Reshaping a nanobody against a bacterial ArsR-type helix-turn-helix protein

The site on this bacterial HTH ArsR-type domain-containing protein posed a problem of mixed chemistry. Arginines, aspartates and glutamines surrounded a small nonpolar patch where helices met strands, so a binder had to cover the patch while replacing the water around the polar groups. All structures and binding effects described here were computed rather than measured.

Target sequence: MIAKTKIAKTQAANLKVKLFRGFSDHSRMAILNALRSRPLTVNEIVEMTGLTQSNVSNHLGCLRCCDLVVRQQQGRFVYYQLSDERIAKLLDLADELLADVALGVNQCDHYD

Starting nanobody (VHH): EVQLVESGGGLVQAGGSLRLSCVASGIIVEFRIMAWYRQPPGNERDWVATIGLGSTTYADSVKGRFTVSRDNAKNTLYLQMNSLEPEDTATYYCWDNRRDIWGQGTLVTVSS

A model of the two together, with the target as the first chain:
């Protein structure tokens, strides 16, 4: 009983760390931000982010394997979208928080 | 090795119903984002429905008529198709988002 509860709490914490590591890449964050409004093709994501096509494709693969984006083929076009509206809500909340803590975050050297 | 095996296709009259099955091995259906697609004869493959971790979404052409569900005990994804129309004639495929793996497909023919 008690050991099962400790394992579940430890596993949940480790998974949360992995989730946030998925977000904490400049390219992946740019891609996720682009997808907040609508499904996009790779070419549209490239155009919106300024990243290379190979970089976008590689990161979309990573995001898909982590269940953060979903690939959706319609005819000859392949679209990507956020897998869950809660991802967009998480990013919305991060923007709200940054409105208050951006100075402290910008000056912090611990995460370089 | 991951395998997806569709079954349950066949000939059905317009207005009829049919349930397709996708039996999975090598993955646990309960924890996957999965989808149904269909490929009409001579046409591209089109998205039908996605079952996510917290929600299910449908193409406009099938909303209200098709339902996706899981049977976790049998590790199986279902597509219940009601009020079938000749335009629903296609080979139906199940798909796993994380691995980008397709089944072999099952043919559904809707006669007028």

Numbering is sequential along each chain, with no antibody scheme. At the start, the nanobody's CDR3 lay against the target's Arg64 to Arg71, its CDR1 Ile33 rested on Asp67 and Val70, and its framework met Gln72, Gln73 and Gly75. Each design was compared with its parent, the best design up to that point.

1. With glutamine in place of Gly54 in CDR2, predicted affinity rose. The glycine had made no lasting contact, whereas glutamine packed against the target's Arg86 and hydrogen-bonded to it, a natural pairing of amide and guanidinium. CDR3 also gained contacts, including a hydrogen bond from Asn97 to the target's Asp67. This design became the parent.

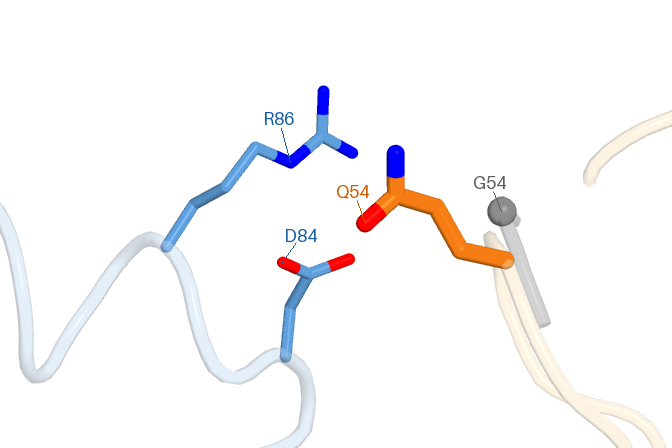
Glutamine (orange) in place of Gly54 (gray), with the target's Asp84 and Arg86 in blue. Here and below, any dashes link polar atoms that lie close in one sampled model; only those that persist from model to model count as bonds in the text.

2. Phenylalanine in place of Asn97 in CDR3 gave a far poorer predicted binder. The asparagine had hydrogen-bonded to the target's Asp67 and the main chain of Val69 and Arg71, packed on Val70, and bonded to Arg64 through its own backbone. The variant had no reliable pose, but a phenyl ring cannot replace an amide's hydrogen bonds.

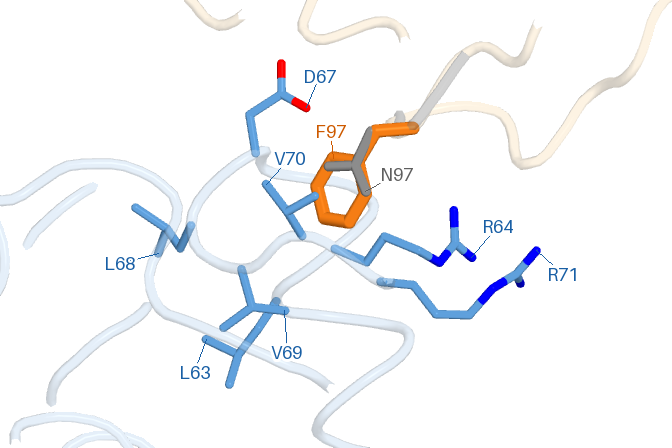
Phenylalanine in place of Asn97, laid onto the parent's pose beside target residues Leu63, Arg64 and Asp67 to Arg71.

3. Glycine in place of Leu53 in CDR2 was predicted to destabilize the complex severely. The leucine had only grazed the target's Asp84 and Arg86, yet without it the nanobody could not be placed with confidence. Such faint contacts did not explain the loss; glycine may have loosened the loop.

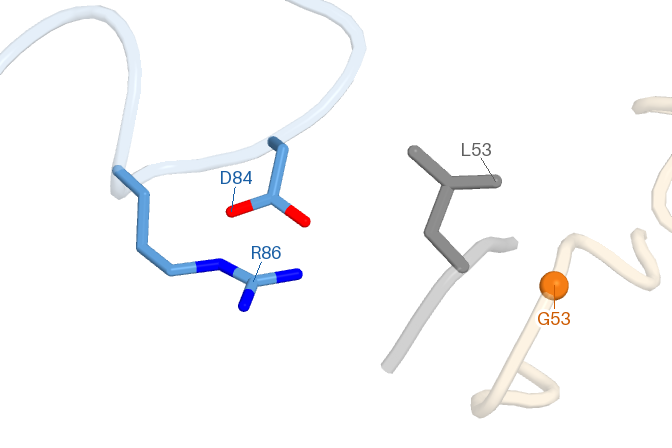
Glycine in place of Leu53, near the target's Asp84 and Arg86.

4. With serine in place of Leu53, predicted affinity fell steeply, and no dependable pose emerged. A hydroxyl might have suited the target's Asp84 and Arg86, which leucine merely brushed. Since serine fared like glycine, the loss of nonpolar bulk seemed a likelier cause than flexibility alone.

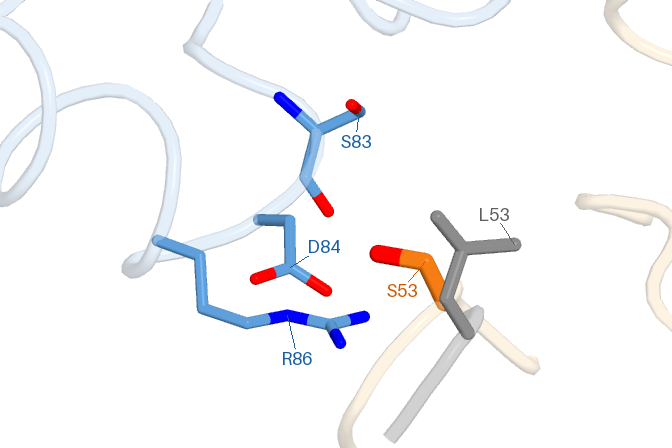
Serine in place of Leu53, laid onto the parent's pose near the target's Ser83, Asp84 and Arg86.

5. The design with glutamate in place of Asp100 in CDR3 was expected to be a weaker binder. Glutamate kept the aspartate's packing on the target's Arg64 and salt bridge to Arg71, and added a salt bridge to Arg64. However, the nanobody's Asn97 lost its hydrogen bond to Asp67, and Arg98 its packing there. The longer side chain may have won its extra ion pair by shifting the loop.

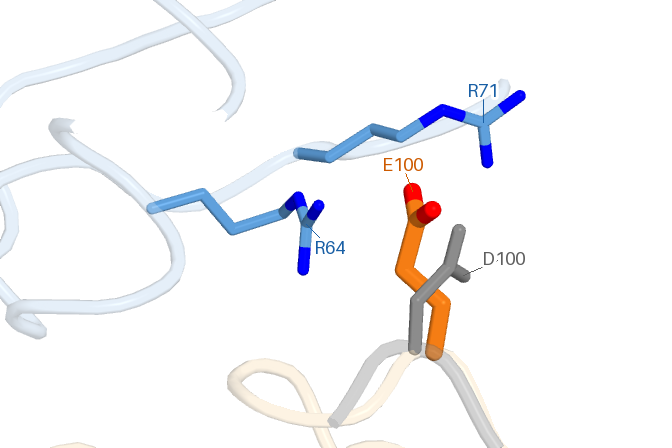
Glutamate in place of Asp100, with the target's Arg64 and Arg71.

6. Tyrosine in place of Asn97 made a much poorer predicted binder, with no trustworthy pose. Tyrosine can hydrogen-bond, but its hydroxyl sits beyond a rigid ring, probably too far out to reproduce the amide's bonds to the target's Asp67 and strand backbone.

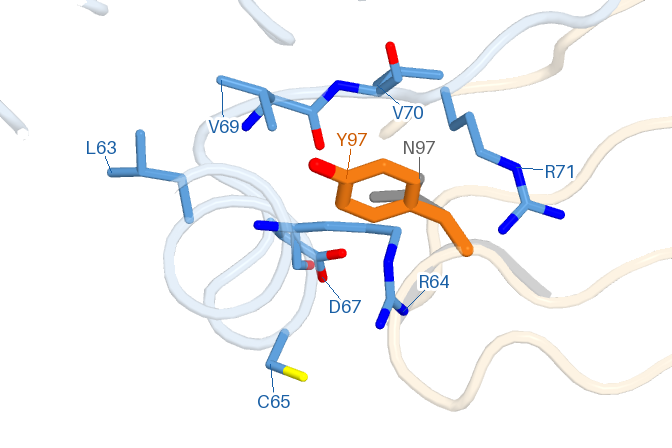
Tyrosine in place of Asn97, laid onto the parent's pose near the target's Arg64, Asp67 and Val69 to Arg71.

7. Tryptophan in place of Arg99 in CDR3 left predicted affinity about the same. The arginine had hardly reached the target's Arg64, while the indole packed on Cys65. That gain was perhaps offset by losing the nanobody's Asn97 bond to Asp67 and its Asp100 packing on Arg64. The swap was not kept.

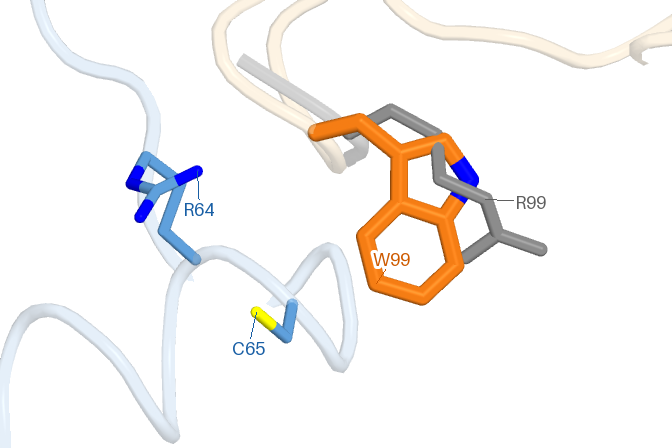
Tryptophan in place of Arg99, with the target's Arg64 and Cys65.

8. With tryptophan in place of Asn97, the nanobody was expected to be a far weaker binder. Its position on the target was uncertain, as with the other aromatics here. The likely common cause was that a large ring could neither fit against the target's Val70 nor satisfy the surrounding backbone as the compact amide had.

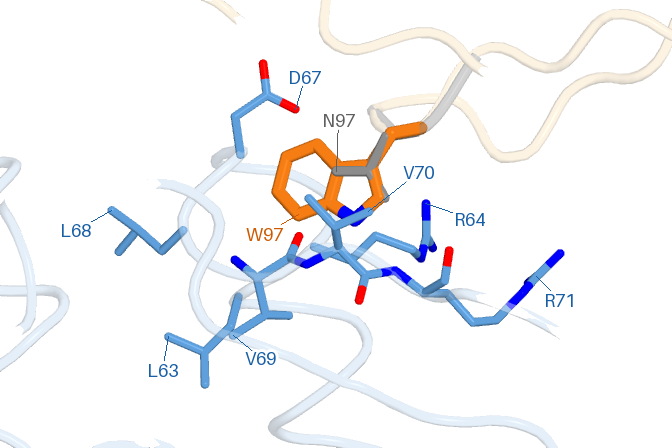
Tryptophan in place of Asn97, laid onto the parent's pose beside target residues Leu63, Arg64 and Asp67 to Arg71.

9. Glutamine in place of Arg98 in CDR3 produced a comparable predicted binder. The salt bridge to the target's Asp67 disappeared, while the backbone bond to Arg64 and packing on Cys65 and Asp67 survived. Glutamine also bonded to the Cys65 main chain and, through its own backbone, to Asp67. A flexible, neutral side chain apparently served as well as a charged one. The parent stayed unchanged.

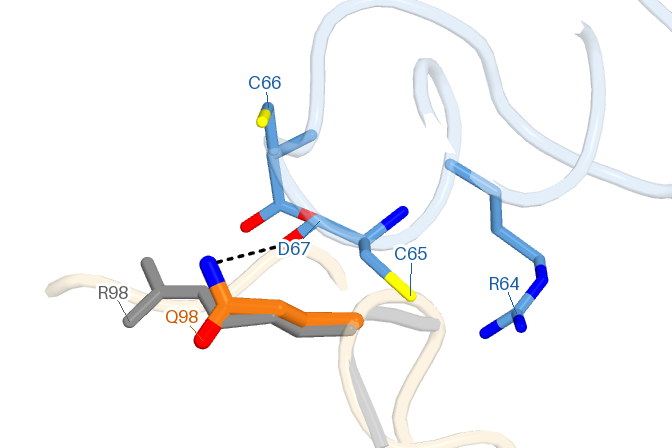
Glutamine in place of Arg98, alongside target residues Arg64 to Asp67.

10. Isoleucine in place of Thr50 in CDR2 was predicted to stabilize the complex. Threonine had scarcely touched the target's Val70 and Gln72, whereas isoleucine packed on both. It kept the β-branched shape but traded a hydroxyl for more hydrocarbon, plausibly filling a gap over the nonpolar patch. The new parent carried Ile50 and Gln54.

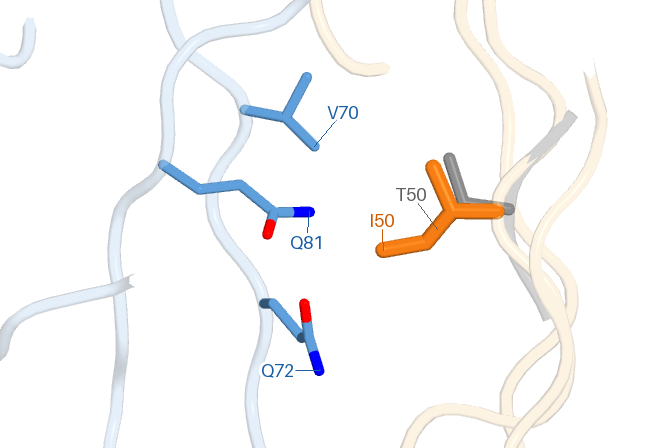
Isoleucine in place of Thr50, with the target's Val70, Gln72 and Gln81.

11. With phenylalanine in place of Trp95 in CDR3, predicted affinity fell. The indole had lain against the target's Arg71, but the smaller ring held no persistent contact. The nanobody's Asp100 lost its salt bridge to Arg71, and Asn97 and Arg98 each lost a contact with Asp67, though Asn97 gained packing on Arg64. Tryptophan may have held Arg71 in position for the ion pair.

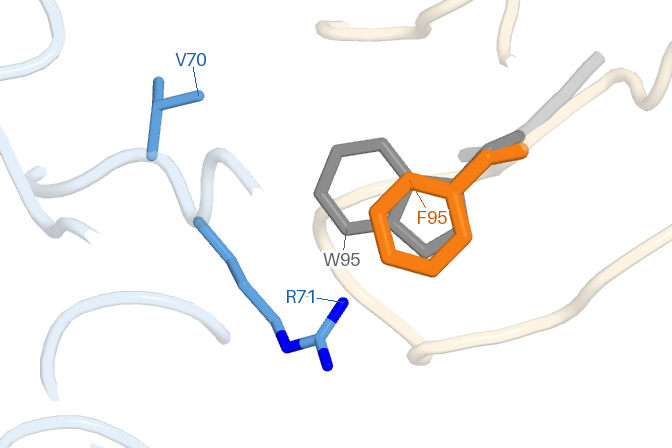
Phenylalanine in place of Trp95, with the target's Val70 and Arg71.

12. Phenylalanine in place of Leu53 was predicted to leave the complex about as stable as before. Instead of skimming the target's Asp84 and Arg86, the ring packed on Asp67. The nanobody's Asn97 gave up its Asp67 bond and packed on Arg64, while Arg98 stopped packing on Asp67. Another large hydrophobe thus seemed acceptable, but leucine was retained.

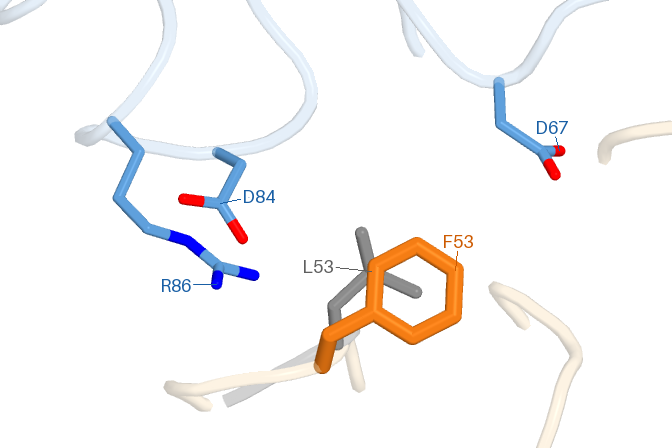
Phenylalanine in place of Leu53, with the target's Asp67, Asp84 and Arg86.

13. Lysine in place of Arg32 in CDR1 gave a better predicted binder. Arginine had made no stable contact, and lysine only brushed the target's Asp67. Elsewhere, the nanobody's Leu53 settled onto Asp84, and Arg98 lost its salt bridge to Asp67. These contacts did not clearly account for the gain, which may have been indirect. Lys32 joined Ile50 and Gln54 in the parent.

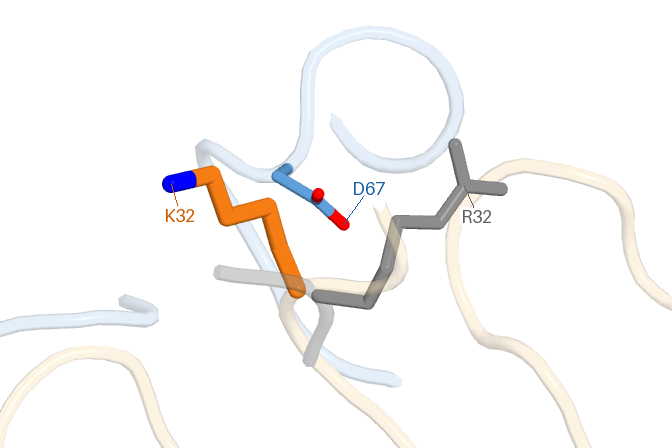
Lysine in place of Arg32, near the target's Asp67.

14. With serine in place of Asp100, predicted affinity fell sharply. The salt bridge to the target's Arg71 vanished, and packing on Arg64 dwindled to a glancing touch, although the nanobody's Arg98 gained packing on Cys65. Short and uncharged, serine was presumably a poor partner for two arginines.

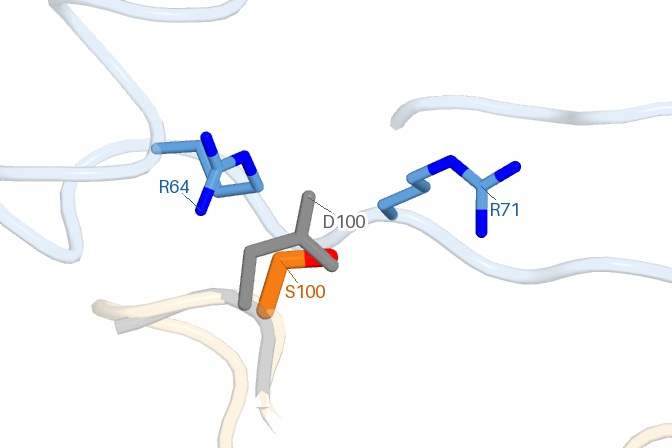
Serine in place of Asp100, with the target's Arg64 and Arg71.

15. The design with asparagine in place of Asp100 was expected to be a much weaker binder, and it yielded no convincing pose. Asparagine has nearly the shape of aspartate but cannot form its salt bridge to the target's Arg71. Together with the serine and glutamate results, this suggested that charge mattered most here, and length second.

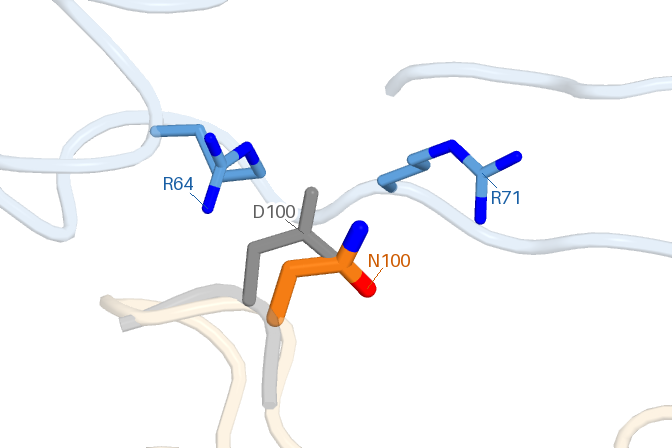
Asparagine in place of Asp100, with the target's Arg64 and Arg71.

16. Asparagine in place of Leu53 was predicted to destabilize the complex. In this parent leucine packed on the target's Asp84, which asparagine only grazed, although the nanobody's Arg98 picked up packing on Cys65. Asparagine approaches leucine in size, so nonpolar character seemed to count along with bulk.

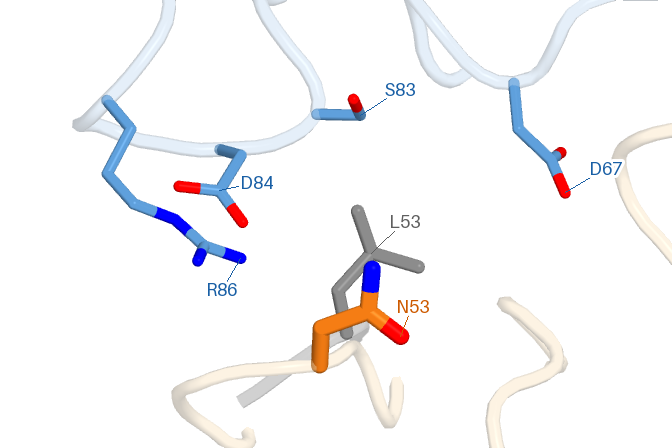
Asparagine in place of Leu53, with the target's Asp67, Ser83, Asp84 and Arg86.

17. With tyrosine in place of Arg98, the nanobody became a far poorer predicted binder. Arginine had packed on the target's Asp67 and hydrogen-bonded to the Cys65 main chain, while its backbone bonded to Arg64. The variant could not be reliably positioned. Because glutamine had been tolerated in an earlier parent, the rigid ring was a likelier culprit than the lost charge.

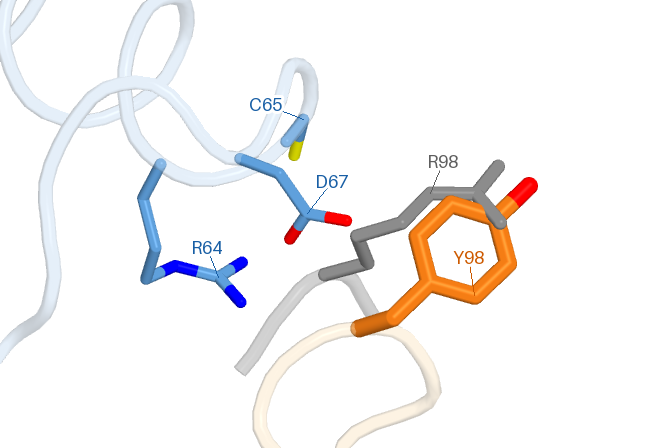
Tyrosine in place of Arg98, with the target's Arg64, Cys65 and Asp67.

The best design overall was design 13, carrying Lys32, Ile50 and Gln54. It was expected to be a far stronger binder than the starting nanobody, though confidence in its modelled interface was only moderate.

Final sequence: EVQLVESGGGLVQAGGSLRLSCVASGIIVEFKIMAWYRQPPGNERDWVAIIGLQSTTYADSVKGRFTVSRDNAKNTLYLQMNSLEPEDTATYYCWDNRRDIWGQGTLVTVSS

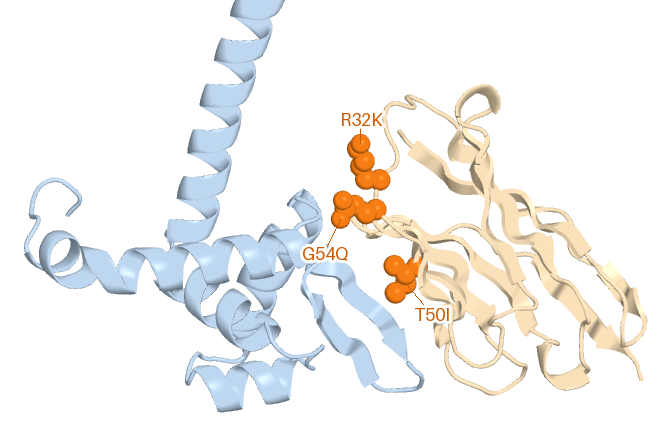
The final complex, with the target pale blue, the nanobody pale orange and the side chains changed from the start as orange spheres.

For this target, the predictions favored a closely fitted CDR3. The nanobody's Asn97 supplied a compact amide for the target's strand backbone and Asp67, while the short carboxylate of Asp100 and the broad ring of Trp95 both engaged Arg71. Position 98 accepted a flexible hydrogen-bonding side chain, arginine or glutamine, and position 99 tolerated tryptophan without benefit.

Outside CDR3, they favored isoleucine at 50 over the target's Val70 and Gln72, a large hydrophobe at 53, lysine at 32, and glutamine at 54, which in the final model packed on Arg86 without its earlier hydrogen bond. The nanobody's Ile33 and its framework residues Tyr37 and Glu44 to Trp47 also contacted the target but were never varied. The predictions argued against aromatics at 97, tyrosine at 98, a smaller ring at 95, small or polar residues at 53, and neutralizing or lengthening Asp100.